# Shaping a nanobody against a bacterial cytoplasmic protein

The surface this nanobody covers is a patchwork of loops, helices and short stretches of strand on its target, a bacterial cytoplasmic protein. Charged side chains lie there beside exposed backbone and nonpolar groups.

Target sequence: MKKTALFAFNGNLMCFAHAMLNVLDLHEKGYDAILIIEGAACSLLKELNEEQTPFHKAYRSIIDKKLLSCVCKACCAKLGTLEEAQKQELPLGADMSGHPSMEAYLQKGYEIITL

Starting nanobody: EVQLVESGGGLVQPGGSLRLSCAASRFTFSEYRMYWVRQAPGKGLEWVSEIGYQGKTIKYPDSVKGRFTISRDNAKNTLYLQMNSLRPEDTAVYYCAATPQERPSSRREDWFAYRGQGTLVTVSS

Predicted starting complex, target first:
Amino acid sequence: MKKTALFAFNGNLMCFAHAMLNVLDLHEKGYDAILIIEGAACSLLKELNEEQTPFHKAYRSIIDKKLLSCVCKACCAKLGTLEEAQKQELPLGADMSGHPSMEAYLQKGYEIITL
Amino acid sequence: EVQLVESGGGLVQPGGSLRLSCAASRFTFSEYRMYWVRQAPGKGLEWVSEIGYQGKTIKYPDSVKGRFTISRDNAKNTLYLQMNSLRPEDTAVYYCAATPQERPSSRREDWFAYRGQGTLVTVSS
Repeated sequence: MKKTALFAFNGNLMCFAHAMLNVLDLHEKGYDAILIIEGAACSLLKELNEEQTPFHKAYRSIIDKKLLSCVCKACCAKLGTLEEAQKQELPLGADMSGHPSMEAYLQKGYEIITL
Repeated sequence: EVQLVESGGGLVQPGGSLRLSCAASRFTFSEYRMYWVRQAPGKGLEWVSEIGYQGKTIKYPDSVKGRFTISRDNAKNTLYLQMNSLRPEDTAVYYCAATPQERPSSRREDWFAYRGQGTLVTVSS
């Protein structure tokens, strides 16, 4: 099974939406595809969980299909969204100085794509 | 050493009910997402239910939705599974399992930091 880890750094909703759409597409096509929410994309958590927001359904699908690997704890703290990540009960990544480690994904055989 | 101890399994007739409990110790239970998984004879692990660490997000597969209810009591460090309208295909060893809210990078949601030894549920006439 091909393994792909998409790290989404961009806080622009349209750009971030492509990370979600590609994870879902790769998953549908038989990949072990996962999403990591990083950097400025951590600012989007509240908006993404609002039912009227464009791409809300993609966000729910990612979570419901268990394709979200983690959200960066340090970036959420810096951007003031840590409480929101905890309210949504999202997994947090912090094993590289408070951030998710790309090396941990490489060690598990994932190809890394950053967006 | 972390412990998860399941109890409440047994033999029950089709259509009956059982309540499983999972007593957790030696870790901060309220920081863990909890799961019930089961393994029928000769089969792999099947996810049965999950509940977020604050109890706000609850999920079931279609096979048990409407019949099973997961709950947790963070003050008592206990996870529960109420099983109603049991069927012969629910026969399995039931395990509770835990994943922390902060977990090592690259772990999938189906990765469990801890899993108990299981309790046997047999649904038979």

Residues are numbered sequentially along each chain, not by an antibody scheme. All structures here are computed, and every statement about binding is a prediction drawn from the modeled interface, not a measurement.

## The binding loops and the target's 83–94 stretch

Binder Y53, in CDR2, hydrogen-bonds to the backbone of target Q86 and lies against E89, while binder E102, in CDR3, forms a salt bridge with target K73. What do Y53F and E102R do together?

Predicted affinity falls sharply, and the model finds no reliable placement for the nanobody. Losing a hydroxyl or facing lysine with a positive charge could each be responsible.

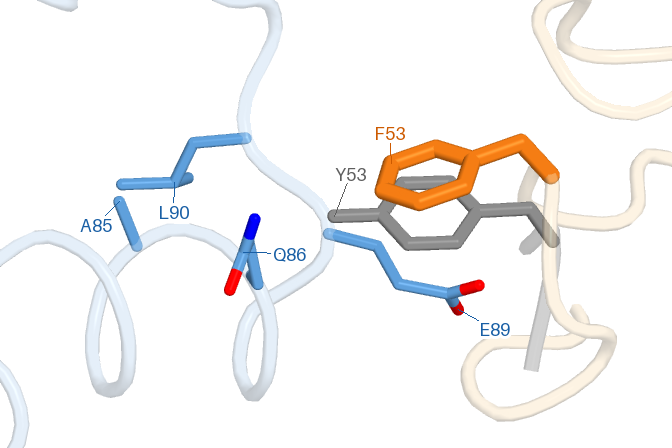
Y53F near target Q86, E89 and L90, with the old side chain gray, the new one orange and target residues blue. Dashes in these pictures mark polar contacts in a single prediction; the text goes by what most predictions agree on, which may be fewer bonds.

Binder R33, in CDR1, bonds to the backbone of target E89, and binder K56 bonds to that glutamate through its own backbone. How does the starting design respond to R33N and K56H?

Predicted binding is essentially unchanged, so neither is kept. N33 has no lasting contact, while H56 keeps the backbone bond and adds contacts with target K87. Loss and gain may cancel.

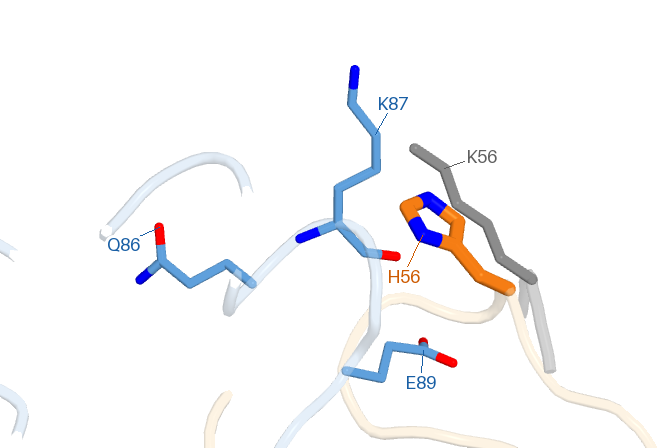
K56H beside target Q86, K87 and E89.

What if R33Y and Y53I replace the side chains that bond to the backbone of target E89 and Q86?

The variant scores far below the start. It has no dependable pose, so contacts cannot explain the result.

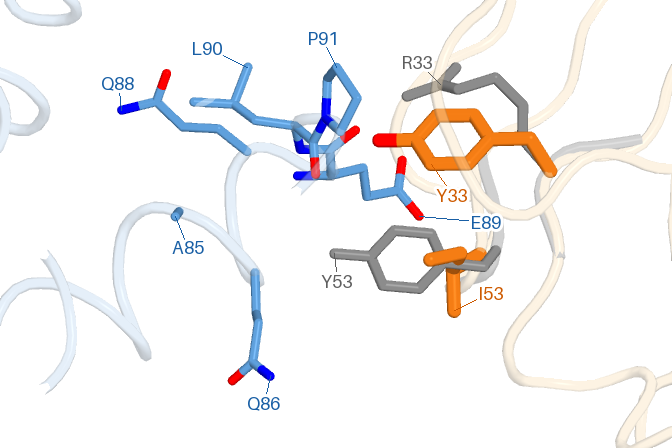
Y53I and R33Y, overlaid on the earlier pose, near target Q86, E89 and L90.

Binder Q54 bonds to target E89 through its own backbone. What happens when Q54R accompanies R33Y, which again replaces the arginine bonded to E89?

Predicted affinity rises, making this the best design so far. Y33 retains the bond to target E89 and rests against it. R54 forms a salt bridge with target E83 and a hydrogen bond with Q86, while binder Y53 shifts its bond from target Q86 to the L90 backbone. Arginine's reach and charge plausibly suit this helix, though either mutation could supply the gain.

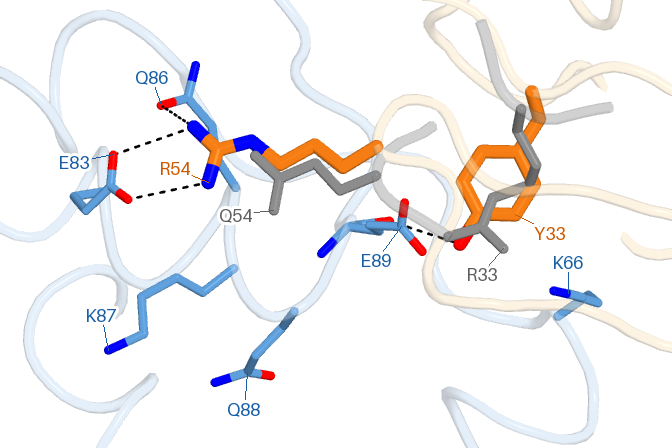
Q54R and R33Y among target E83, Q86 and E89.

With both carried forward, what follows from Y53F and R54I, at the residues now bonded to target L90 and E83?

Predicted binding is greatly reduced. Both new side chains touch target E89, but the L90 bond and E83 salt bridge are gone, suggesting that nonpolar contact is a poor substitute.

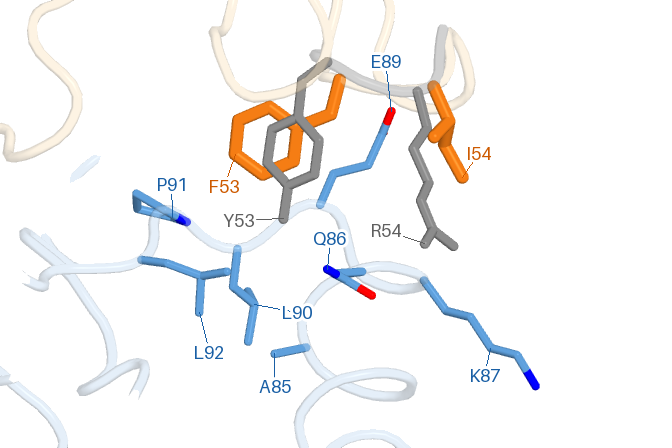
Y53F and R54I near target Q86, E89 and L90.

## Around target E89 and K66

Binder G52 only grazes target E89. How does G52K fare?

It scores far below the best design so far. The lysine does lean on E89, but may crowd the CDR2 turn whose backbone cradles that glutamate.

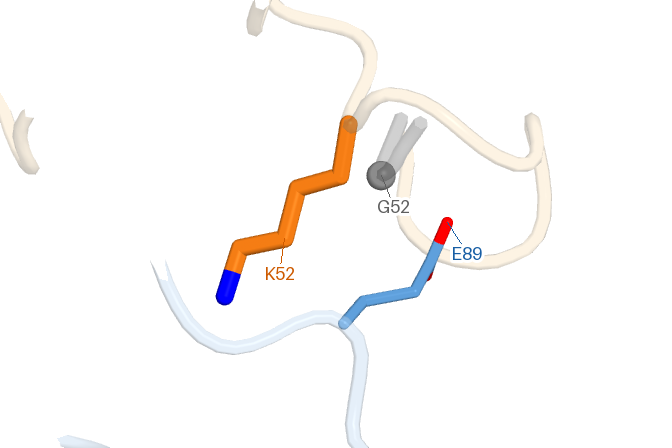
G52K beside target E89.

And G52Y, which puts an uncharged ring at the same glancing contact?

Predicted affinity falls. Y52 lies against target E89, but binder Y53 loses its backbone bond there, consistent with bulk disturbing the turn.

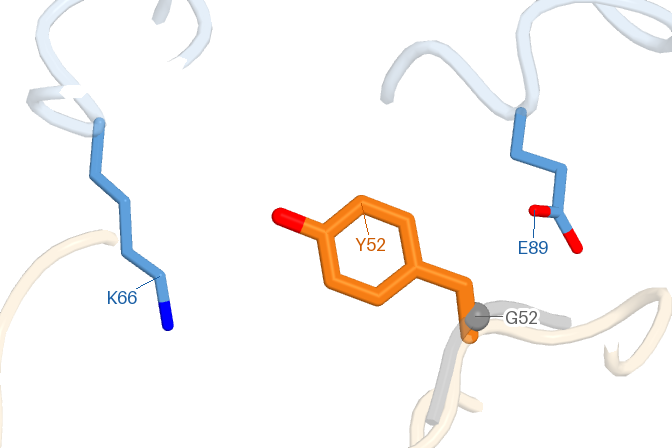
G52Y with target K66 and E89.

In CDR3, binder W111 rests against target K66. What does W111Y bring?

Predicted binding is improved, and the mutation is kept. Y111 makes no consistent contact with the target, so the contacts leave this gain unexplained.

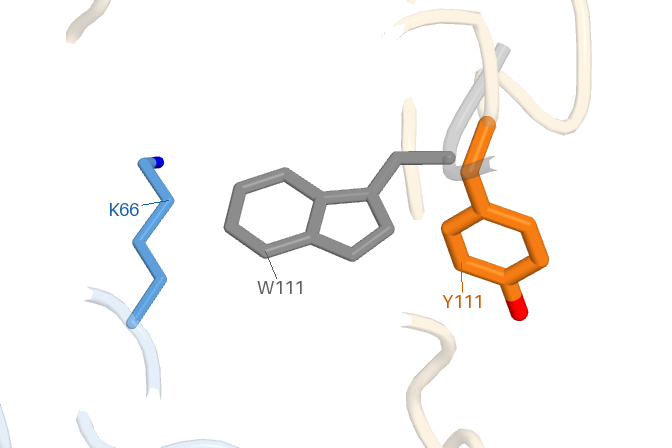
W111Y near target K66.

Binder G52 still just brushes target E89. What is the effect of G52R?

The design drops steeply in predicted affinity. R52 meets E89, while binder Y33 loses its packing there and a bond it had acquired to the target L90 backbone. The long side chain probably displaces its neighbor.

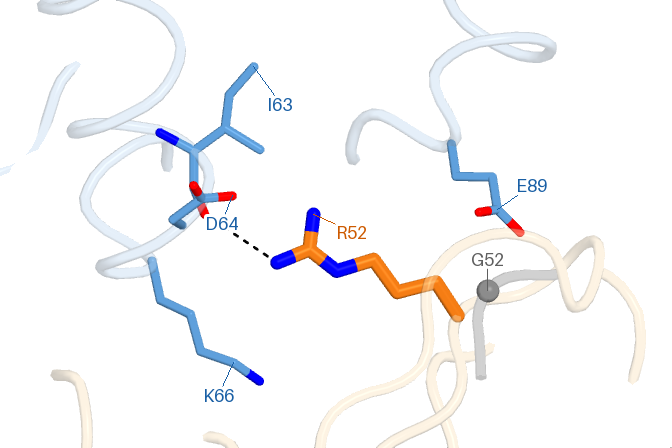
G52R among target I63, D64, K66 and E89.

## CDR3 and the patch at target P100

Binder P104 makes only faint contact with target D95. Where does P104L lead?

It scores above the best design so far and is carried forward. L104 nestles against target D95, P100 and Y105, and its backbone bonds to target S69. Leucine likely fills a partly nonpolar patch beyond proline's reach, and removing the ring may also free the backbone.

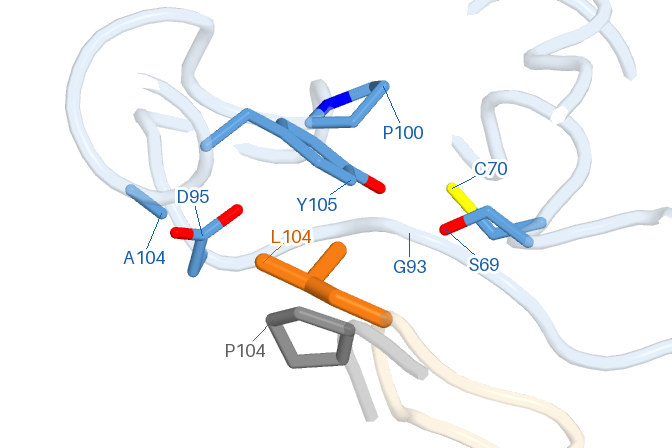
P104L with target S69, D95, P100 and Y105.

## The CDR2 turn

Binder Y53 bonds to the backbone of target L90, and binder K56 touches target E89. What comes of pairing Y53F with K56I?

Predicted binding is much reduced. I56 preserves the E89 contacts, but F53 cannot make the L90 bond. The nanobody shifts, and binder Q101 loses its bonds to target Q86 and L92. The missing hydroxyl is a suspect, though the pair cannot establish that.

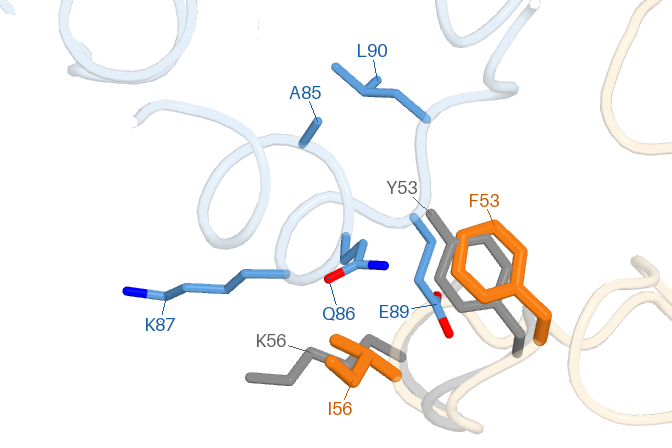
Y53F and K56I near target Q86, E89 and L90.

What about Y53F alone, which removes just the hydroxyl that bonds to target L90?

This too scores far below the best design so far. The ring still touches target Q86, E89 and L90, yet the pose moves and binder Y33 and Q101 lose hydrogen bonds. Isolated in this way, the hydroxyl appears to hold the wider interface in register.

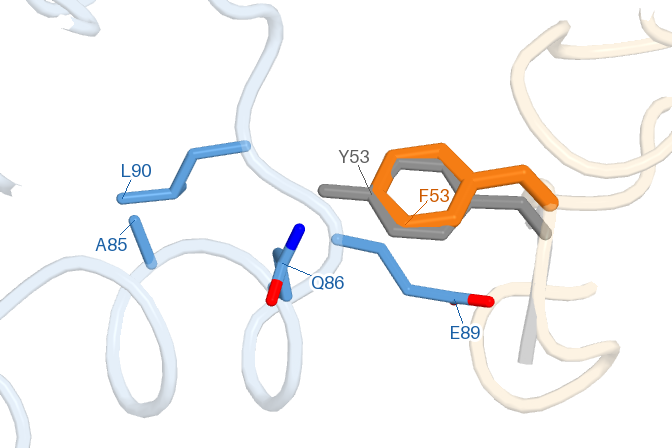
Y53F beside target A85, Q86, E89 and L90.

With Y111 and L104 now in the binder, how does G52K play out at the glycine skimming target E89?

Again predicted affinity falls a long way. K52 presses on E89, the pose shifts, and the same Y33 and Q101 bonds disappear. There seems to be little room for a large side chain.

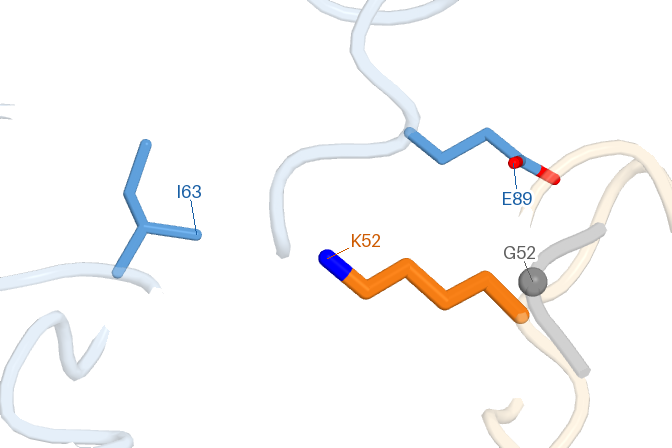
G52K with target I63 and E89.

## Across CDR3 and CDR2

Binder L104 covers target P100 and Y105, while binder S106 touches target K66 and bonds to the L68 backbone. What do L104N and S106R change?

Predicted binding is reduced. N104 scarcely reaches target D95 and A104, and R106 only grazes target K108, a like charge. Lost nonpolar packing and the lost serine bond may both contribute.

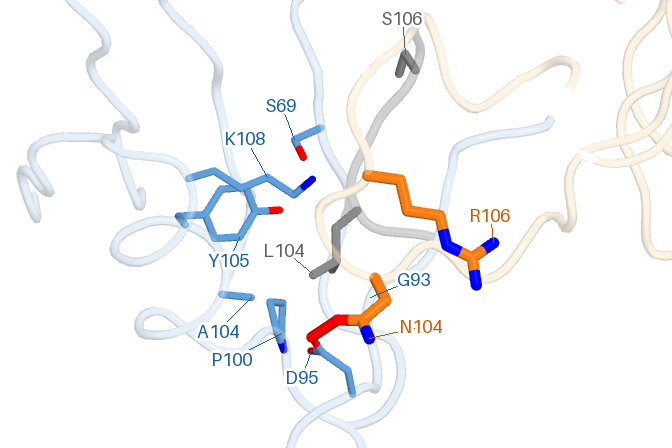
L104N and S106R near target D95, P100, Y105 and K108.

How do Y53W and L104E fare, replacing the partners of target L90 and the P100 patch?

They score far below the best design so far. W53 keeps its packing but lacks the L90 bond, and E104 hardly meets target D95, which may repel it. The cost cannot be divided between them.

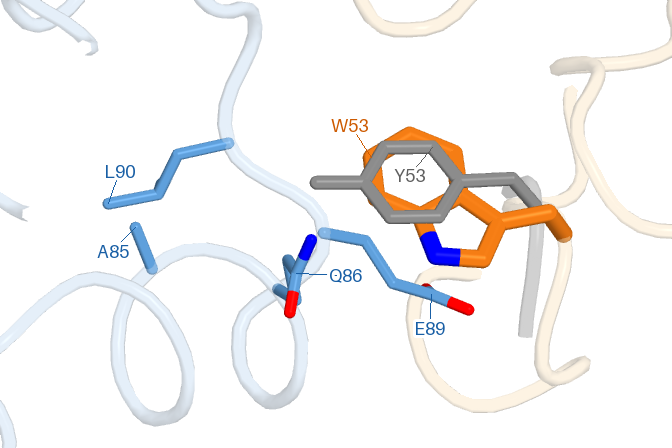
Y53W beside target Q86, E89 and L90.

Binder R54 pairs with target E83 and lies along Q86 and E89. What does R54I do by itself?

Predicted affinity falls. I54 touches target K87 and E89, but the salt bridge is lost and the pose shifts, supporting a role for a long, positive side chain here.

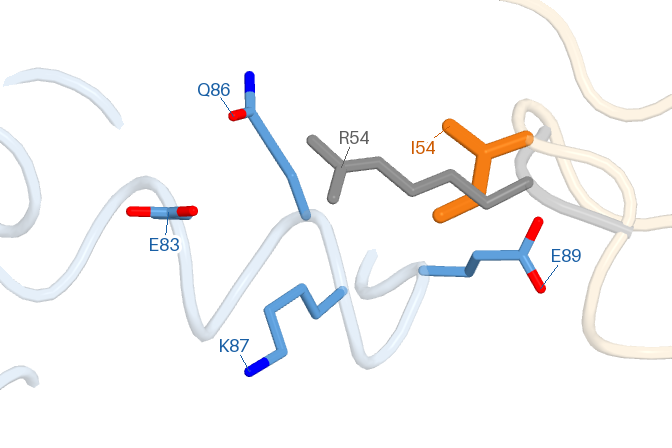
R54I among target E83, Q86, K87 and E89.

## What this surface wants

The best design overall carries R33Y, Q54R, P104L and W111Y. Its predicted binding is far better than the start's, and its interface is modeled with confidence.

Final nanobody: EVQLVESGGGLVQPGGSLRLSCAASRFTFSEYYMYWVRQAPGKGLEWVSEIGYRGKTIKYPDSVKGRFTISRDNAKNTLYLQMNSLRPEDTAVYYCAATPQERLSSRREDYFAYRGQGTLVTVSS

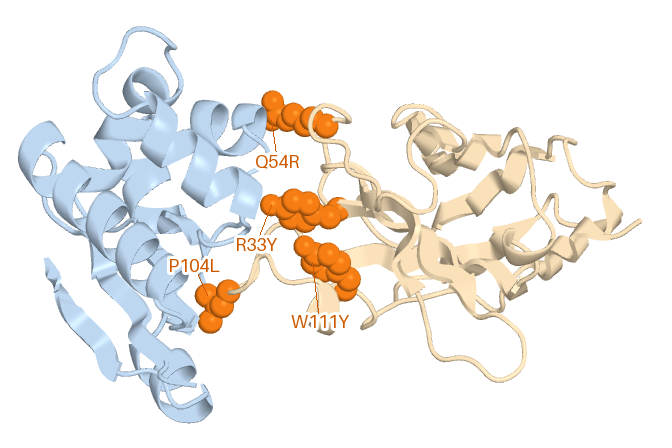
The final complex, with the target pale blue, the binder pale orange and side chains that differ from the start as orange spheres.

The predictions favor a binder whose backbone at positions 53–57 wraps target E89. They prefer glycine at 52, tyrosine at 53 to bond with the target L90 backbone, and arginine at 54 to reach target E83. Tyrosine fits at 33, although its own contribution is never isolated.

In CDR3, they favor leucine at 104 against target P100 and Y105, and tyrosine over tryptophan at 111. The best model also pairs the backbones of binder Q101 and R103 with target L92, and binder E50, E102 and R107 form salt bridges with target K66, K73 and D32, respectively.

They disfavor bulk at 52, removing the hydroxyl at 53 and trading the charge at 54 for isoleucine. Polar or acidic residues at 104 also look unpromising, though that evidence comes only from paired mutations.